The target is a bacterial glutaredoxin family protein: MAQVTVYHQPGCAPCHAVMEYLSRHNVPFTEKNIRTDAQALQELIGLGYSATPVTRIDDQVVLGFDPARLESALRNAGLLS

The starting binder has 85 residues: GIVEELKDEFLKAMDAVNEDDDEDEKIYGDEEGAKLIVEYLIEKAKEKVDDPEDEEKVRAEVRKTLKKLVDNEKEEKAERKAKKG

Co-folded model of the target and the binder:
Amino acid sequence: MAQVTVYHQPGCAPCHAVMEYLSRHNVPFTEKNIRTDAQALQELIGLGYSATPVTRIDDQVVLGFDPARLESALRNAGLLS
Amino acid sequence: GIVEELKDEFLKAMDAVNEDDDEDEKIYGDEEGAKLIVEYLIEKAKEKVDDPEDEEKVRAEVRKTLKKLVDNEKEEKAERKAKKG
């Protein structure tokens, strides 16, 4: 089963756009707030990123609100038809 | 101190690379977020170096990681520009 995680922070409008996109397509996901979850921040920085949203779909990573890349990554993971 | 100095270095390097856009929200876009990143990098550097009390070694390790973050941001911006152009 594919795992989807969205790293976000308060006041991040594009983060809301990603989570709305996933919800609209009935894709379950875990959200992680990098301002209150130190491990989530560590995970994001360890991947080499310093901005949100970051969406992990199994071993794929989509930076920012990028619907085309989100769609491709979700299809690759079998979460969209 | 070390936190403030490395934070200033990081922000200066990122300011030279970044332009704001609406596709993401920079963690270092405010003082608190920038401090969180640097404090984590210092903690991580202390775990990695052979003498966590050696401030020069800790600084060197932190700067190495900061450069990776800056380089990744440069590359991401170049890709976004090519895609938009």
């Amino acid at each position: 089963m594919a795992q989807v995680t969205v790293y976000h922070q308060p006041g991040c409008a594009p983060c809301h756009a990603v989570m709305e996109y996933l919800s609209r397509h009935n894709v379950p996901f875990t959200e992680k707030n990098i301002r209150t979850d130190a491990q989530a921040l560590q995970e994001l920085i360890g991947l080499g990123y310093s901005a949100t949203p970051v969406t992990r779909i199994d071993d794929q990573v989509v930076l920012g609100f990028d619907p085309a890349r989100l769609e491709s990554a979700l299809r690759n993971a079998g979460l969209l038809s | 101190g070390i936190v403030e100095e490395l934070k200033d270095e990081f922000l200066k390097a990122m300011d030279a690379v970044n332009e704001d856009d609406d596709e993401d929200e920079k963690i270092y876009g405010d003082e608190e977020g920038a401090k969180l990143i640097v404090e984590y990098l210092i903690e991580k550097a202390k775990e990695k170096v052979d003498d966590p009390e050696d401030e020069e070694k800790v600084r060197a390790e932190v700067r190495k990681t900061l450069k990776k973050l800056v380089d990744n941001e440069k590359e991401e911006k170049a890709e976004r520009k090519a895609k938009k152009g």

The site spans the target's loops around Gln9, Arg35, Gly48 to Thr52 and Phe65, along with helical Gln42, Ile45 and Arg69 and strand residue Leu63. The binder meets it with a loop (around positions 23 to 30) and its second and third helices. All structures and binding outcomes here come from computation, not experiment. Every substitution is in the binder, made on the best design so far and judged against it.

How is binding affected by phenylalanine 10 to histidine, isoleucine 27 to proline and glutamate 31 to proline? Of these, only Ile27 has steady contacts, with target Ile34, Arg35 and Ser50 to Thr52. Positively, the prediction says, and all three carry forward. The binder shifts: His10, in the first helix, hydrogen-bonds to target Ser50, Pro27 lies against target Leu63, and Tyr28 reaches target Gln9 and Gly11. Proline may stiffen the loop in this arrangement.

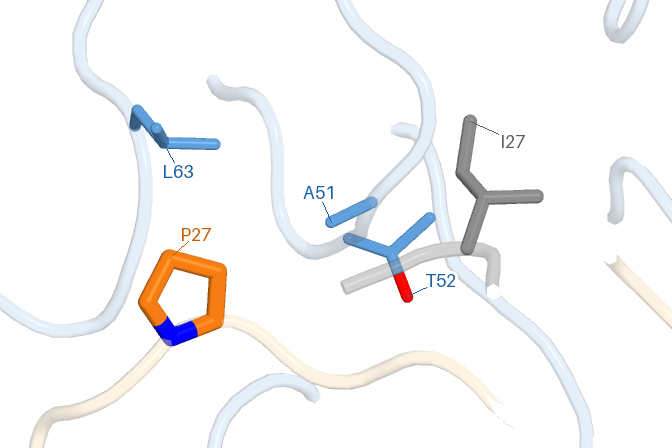
Isoleucine 27 to proline near target Ala51, Thr52 and Leu63, with the old binder overlaid on the new pose (old side chain gray, new orange, target blue). Each close-up shows one of several predicted models, with close polar atoms joined by dashes; the discussion ignores those that don't recur across predictions.

Do histidine 10 to phenylalanine, proline 27 to isoleucine and lysine 48 to glutamate raise, lower or preserve binding? His10 holds target Ser50 and Pro27 target Leu63, while Lys48 is free. They lower predicted binding. The original loop contacts return, but the histidine's bond and Tyr28's hold on target Gln9 go, apparently a poor trade.

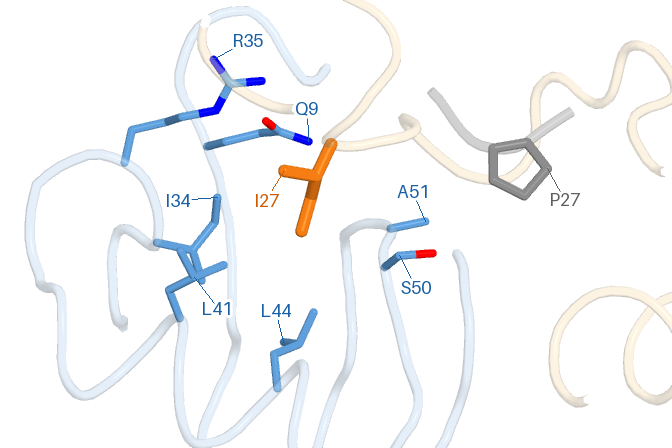
Proline 27 to isoleucine near target Ile34, Arg35 and Ser50, poses overlaid.

Do isoleucine 37 to threonine, leucine 41 to phenylalanine, asparagine 72 to glutamine and arginine 80 to methionine compromise binding? Ile37 rests on target Leu41, Ile45 and Ser50, and Asn72 bonds to target Gly48's backbone; the others graze the surface. Yes, modelled binding is compromised. The binder docks differently, with Thr37 on target Ala17 and Phe65, perhaps because threonine suits the original greasy patch less.

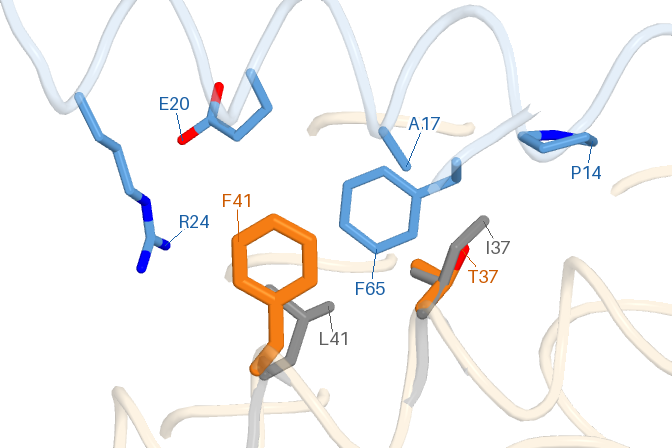
Isoleucine 37 to threonine and leucine 41 to phenylalanine near target Ala17, Glu20, Arg24 and Phe65, poses overlaid.

Is binding diminished by methionine 14 to threonine, lysine 26 to isoleucine, tyrosine 28 to glycine and leucine 69 to phenylalanine? Tyr28 engages target Gln9, Gly11, Cys12, Pro14 and Thr52, and Leu69 covers target Gly48 to Ser50; the others touch lightly. Yes, sharply, in the prediction. Phe69 keeps its patch and Ile26 finds target Leu63, but Gly28 holds nothing, making the missing ring the likeliest cause.

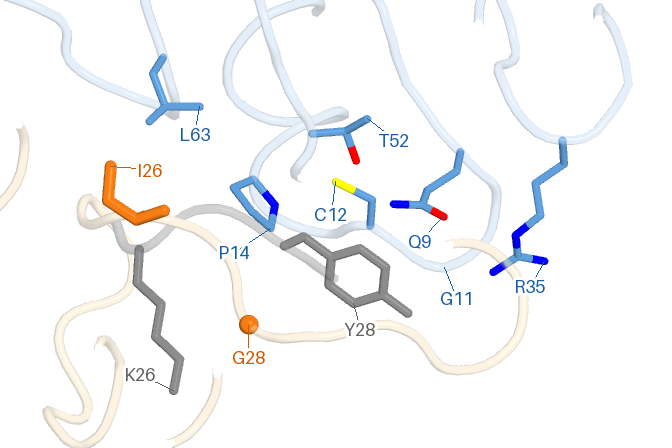
Tyrosine 28 to glycine and lysine 26 to isoleucine near target Gln9, Cys12 and Leu63.

What happens to binding with tyrosine 28 to valine, leucine 36 to aspartate, tyrosine 40 to valine and glutamate 73 to phenylalanine? Besides Tyr28's contacts, Leu36 leans on target Arg35, Tyr40 covers target Gln42 and Ile45, and Glu73 brushes target Ala51 and Leu63. Predicted binding falls steeply, and no reliable pose emerges. Losing two rings probably removes too much packing surface.

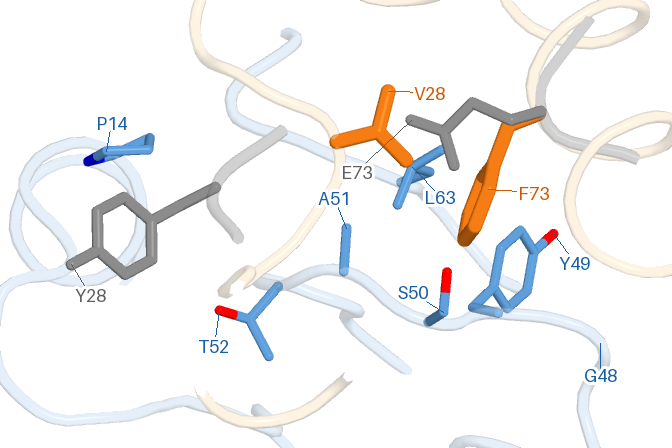
Tyrosine 28 to valine and glutamate 73 to phenylalanine near target Pro14, Thr52 and Leu63, placed on the earlier pose.

Is binding raised, lowered or preserved by aspartate 24 to proline, leucine 41 to valine and glutamate 76 to glutamine? The first two make glancing contacts, while Glu76 hydrogen-bonds to target Tyr49 and pairs with target Arg69. It is predicted to be much lower. Uncharged Gln76 loses both links, keeping only target Leu63. Tyr28 also releases target Gln9, so the new proline may disturb the loop.

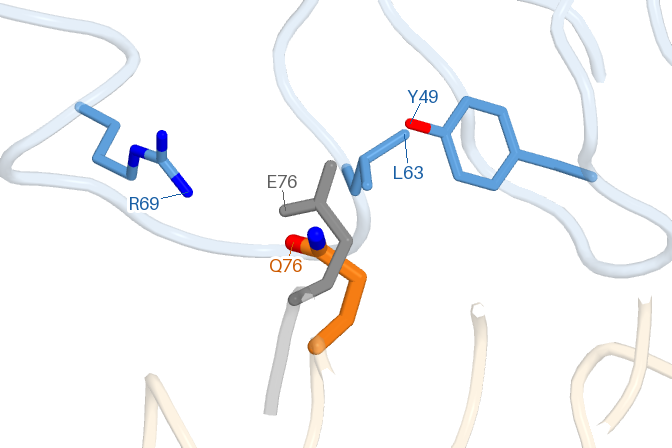
Glutamate 76 to glutamine near target Tyr49, Leu63 and Arg69.

Does binding suffer from leucine 36 to phenylalanine, isoleucine 37 to leucine and arginine 80 to tyrosine? Leu36 meets target Arg35, Ile37 target Leu41, Ile45 and Ser50, and Arg80 just reaches target Asp66. Yes, the model expects it to. Phe36 adds target Leu41 and Tyr80 meets target Arg69, but Leu37 retains only target Ile45, hinting that shape matters alongside greasiness.

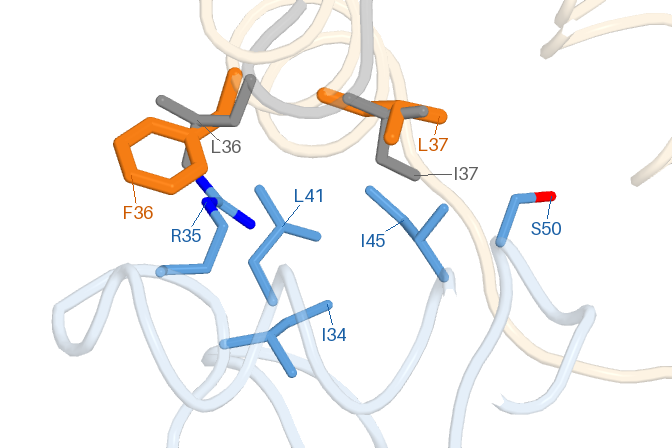
Isoleucine 37 to leucine and leucine 36 to phenylalanine near target Arg35, Leu41 and Ile45.

Is binding weaker with isoleucine 37 to asparagine, tyrosine 40 to threonine and leucine 69 to asparagine? Together these residues cover target Ile45 and the loop after it. Yes, it is computed to be far weaker, with no dependable docking. Small polar side chains presumably cannot replace that hydrophobic cover.

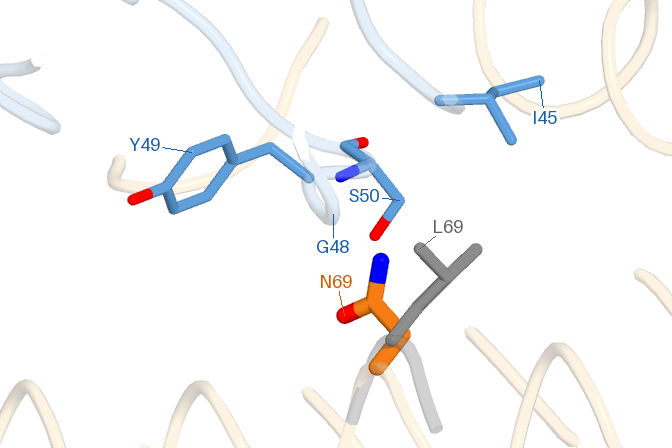
Leucine 69 to asparagine near target Ile45 and Gly48 to Ser50, placed on the earlier pose.

How does binding respond to histidine 10 to leucine, alanine 16 to glutamate, proline 27 to isoleucine and glutamate 39 to lysine? Only His10 and Pro27 have steady partners, target Ser50 and Leu63. Negatively, by prediction. Leu10 finds no partner and the loop again reverts, suggesting that His10, Pro27 or both sustain the shifted pose.

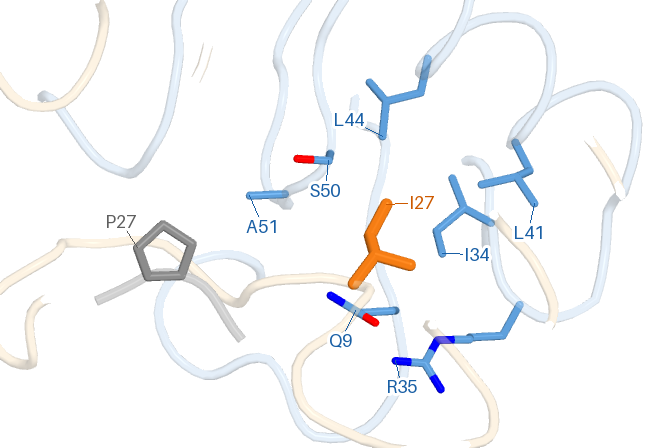
Proline 27 to isoleucine near target Ile34, Ser50 and Ala51, poses overlaid.

Do leucine 36 to tryptophan, tyrosine 40 to asparagine, leucine 69 to valine and glutamate 76 to tyrosine raise, lower or preserve binding? Their main target partners are Arg35, Ile45, Gly48 to Ser50, and Tyr49 with Arg69, respectively. They lower modelled binding. Trp36 gains contacts and Val69 keeps its patch, but Asn40 and Ile37 leave target Ile45, and Tyr76 forfeits the salt bridge and target Tyr49. Those losses seem to dominate.

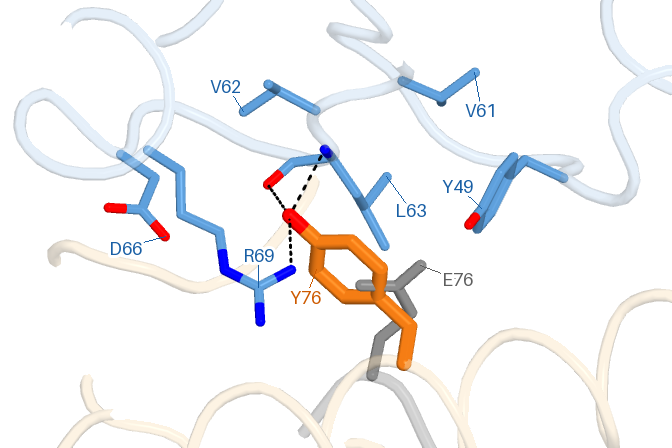
Glutamate 76 to tyrosine near target Tyr49, Leu63 and Arg69.

Do methionine 14 to phenylalanine, glycine 33 to serine and tyrosine 40 to histidine compromise binding? The first two skim the target, and Tyr40 covers target Gln42 and Ile45. No, predicted binding is about the same, and the best design so far stays. Phe14 meets target Ala51 and Ser33 bonds to target Gln9. His40 keeps both partners, so another flat ring seems acceptable.

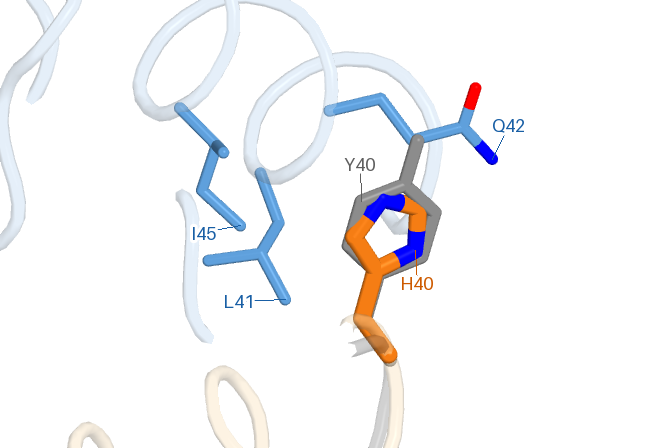
Tyrosine 40 to histidine near target Leu41, Gln42 and Ile45.

Is binding diminished by glutamate 25 to aspartate, leucine 36 to glutamate, leucine 69 to glutamine and glutamate 76 to histidine? Glu25 grazes target Phe65, the leucines rest on target Arg35 and Gly48 to Ser50, and Glu76 holds target Tyr49 and Arg69. Yes, greatly, according to the model, which finds no convincing pose. Hydrophobic packing and a charge pair are probably lost together.

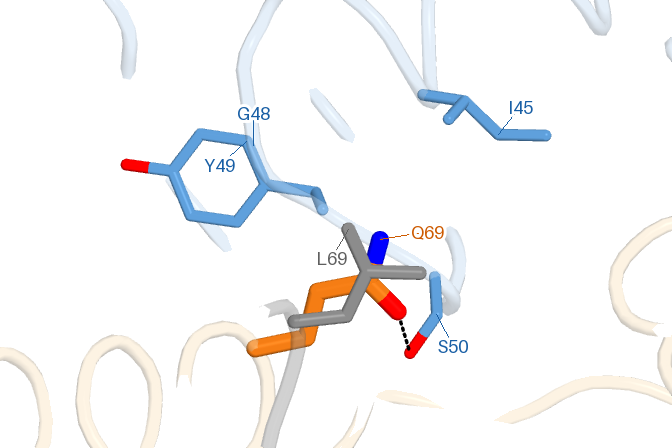
Leucine 69 to glutamine near target Ile45 and Gly48 to Ser50.

How is binding affected by tyrosine 40 to threonine, asparagine 72 to methionine and glutamate 76 to phenylalanine? Tyr40 covers target Ile45, while the others hydrogen-bond to target Gly48 and Tyr49. Very negatively, in the prediction, with the pose left uncertain. Neither methionine nor phenylalanine can supply those side-chain bonds, which may compound losing Tyr40.

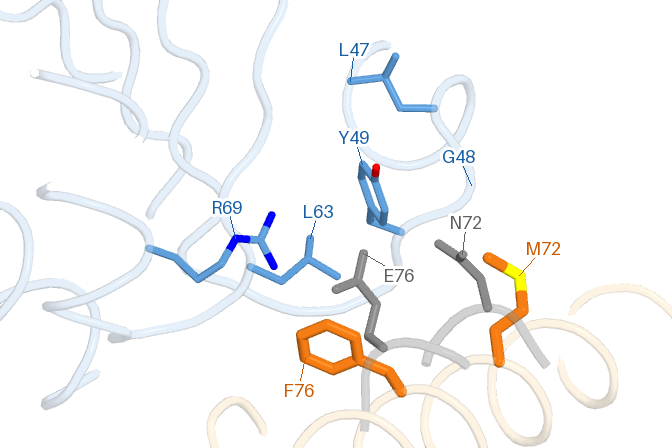
Glutamate 76 to phenylalanine and asparagine 72 to methionine near target Gly48, Tyr49 and Arg69.

Is binding raised, lowered or preserved by glycine 29 to valine, glutamate 73 to isoleucine, lysine 77 to leucine and lysine 84 to arginine? Gly29 skims target Gln9, Glu73 skims target Ala51 and Leu63, and the lysines are free. Predicted binding is raised, and all four are kept. Ile73 packs against target Leu63, plausibly a better match than a charge, and Arg80 now bonds to that residue's backbone and pairs with target Asp66.

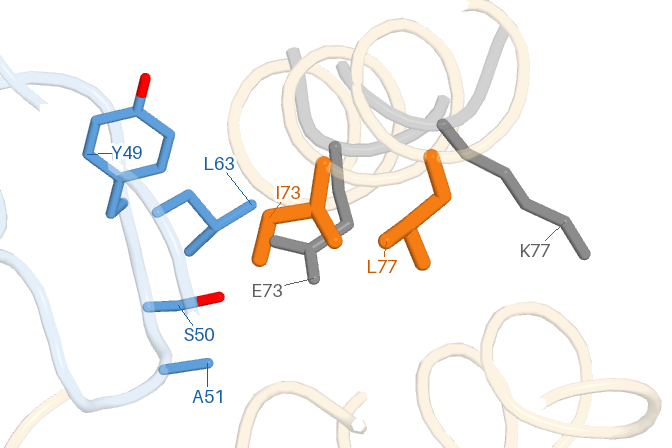
Glutamate 73 to isoleucine and lysine 77 to leucine near target Tyr49, Ala51 and Leu63.

Does binding suffer from glutamate 25 to tyrosine, aspartate 30 to glutamine, leucine 36 to arginine and leucine 69 to asparagine? Glu25 brushes target Phe65, Asp30 pairs with target Arg35, Leu36 rests on it, and Leu69 covers target Gly48 to Ser50. Yes, heavily, the model predicts. Despite new contacts, the salt bridge disappears, Arg36 brings like charge beside target Arg35, and Asn69 puts polarity on leucine's patch; each could contribute.

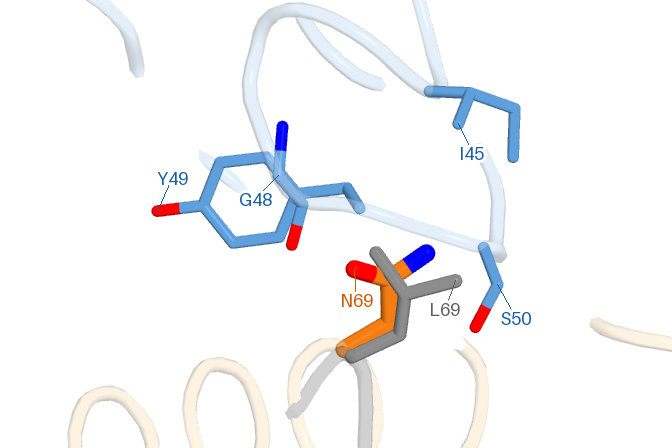
Leucine 69 to asparagine near target Ile45 and Gly48 to Ser50.

Is binding weaker with histidine 10 to tryptophan, glutamate 25 to valine, isoleucine 37 to methionine and leucine 69 to glutamate? His10, Ile37 and Leu69 converge on target Ser50, Ile37 also meets target Ile45, and Glu25 grazes target Phe65. Yes, it is expected to be much weaker. Trp10 loses the hydrogen bond and Met37 leaves target Ile45. Glu69 bonds to target Tyr49's backbone, but burying its charge is probably costly.

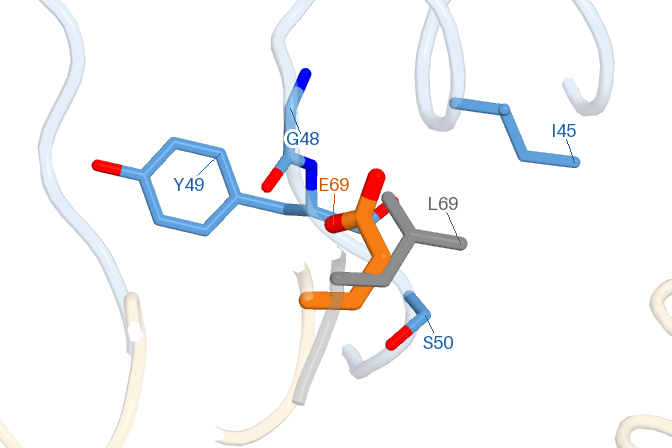
Leucine 69 to glutamate near target Gly48, Tyr49 and Ser50.

What happens to binding with glutamate 25 to glutamine, aspartate 30 to glutamate and asparagine 72 to alanine? Glu25 skims target Phe65, Asp30 pairs with target Arg35, and Asn72 bonds to target Gly48. Predicted binding declines. Glu30 preserves the salt bridge, so the hydrogen bond that Ala72 cannot make is the leading suspect.

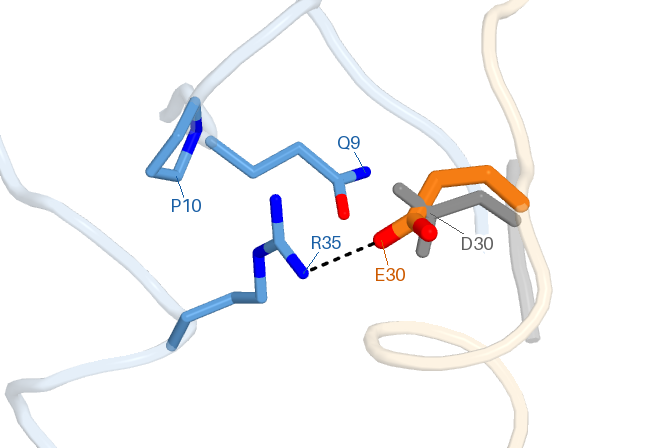
Aspartate 30 to glutamate near target Gln9, Pro10 and Arg35.

Do aspartate 21 to glutamate, aspartate 24 to lysine and lysine 83 to alanine raise, lower or preserve binding? Only Asp24 touches the target, lightly, at Pro14 and Phe65. They raise modelled binding, and all three stay. Glu25 gains a backbone hydrogen bond to target Phe65, but the new side chains' own contacts do not explain the gain.

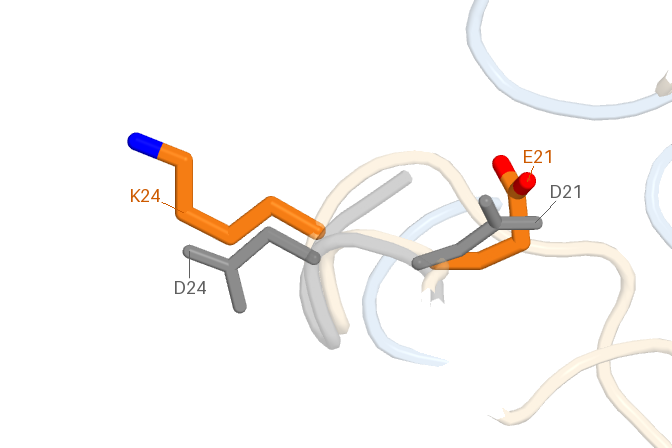
Aspartate 24 to lysine and aspartate 21 to glutamate, with no target residue close enough to draw.

That design is the best overall, predicted to bind far better than the start, with a confidently modelled interface: GIVEELKDEHLKAMDAVNEDEDEKEKPYVDPEGAKLIVEYLIEKAKEKVDDPEDEEKVRAEVRKTLKKLVDNIKEELAERKAARG

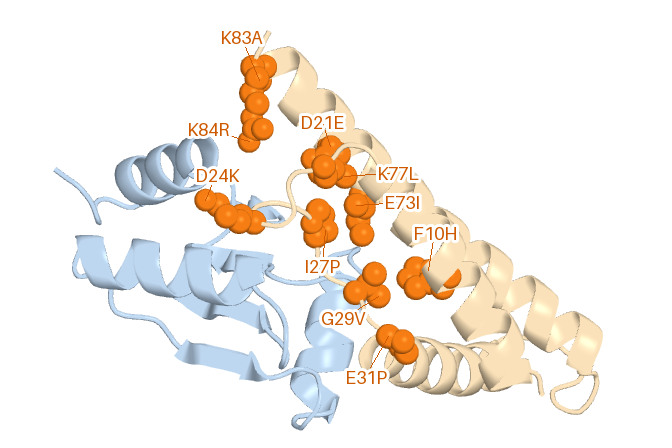
The final complex, target pale blue and binder pale orange, with side chains changed from the start as orange spheres.

Because substitutions came in groups, each position's preference is an inference. The predictions favor a binder with Pro27 against target Leu63, Tyr28 against target Gln9 to Cys12, and His10 bonded to target Ser50. They favor hydrophobic cover from binder Leu36 on target Arg35, Ile37 and a ring at 40 on target Ile45, Leu69 on target Gly48 to Ser50, and Ile73 on target Leu63. Around these belong polar partners: an acid at binder position 30 for target Arg35, Asn72 for target Gly48, Glu76 for target Tyr49 and Arg80 for target Asp66. They disfavor small side chains at binder positions 28 and 40, charge at 36, polarity at 37 and 69, and trading away the hydrogen bonds at 10, 72 and 76.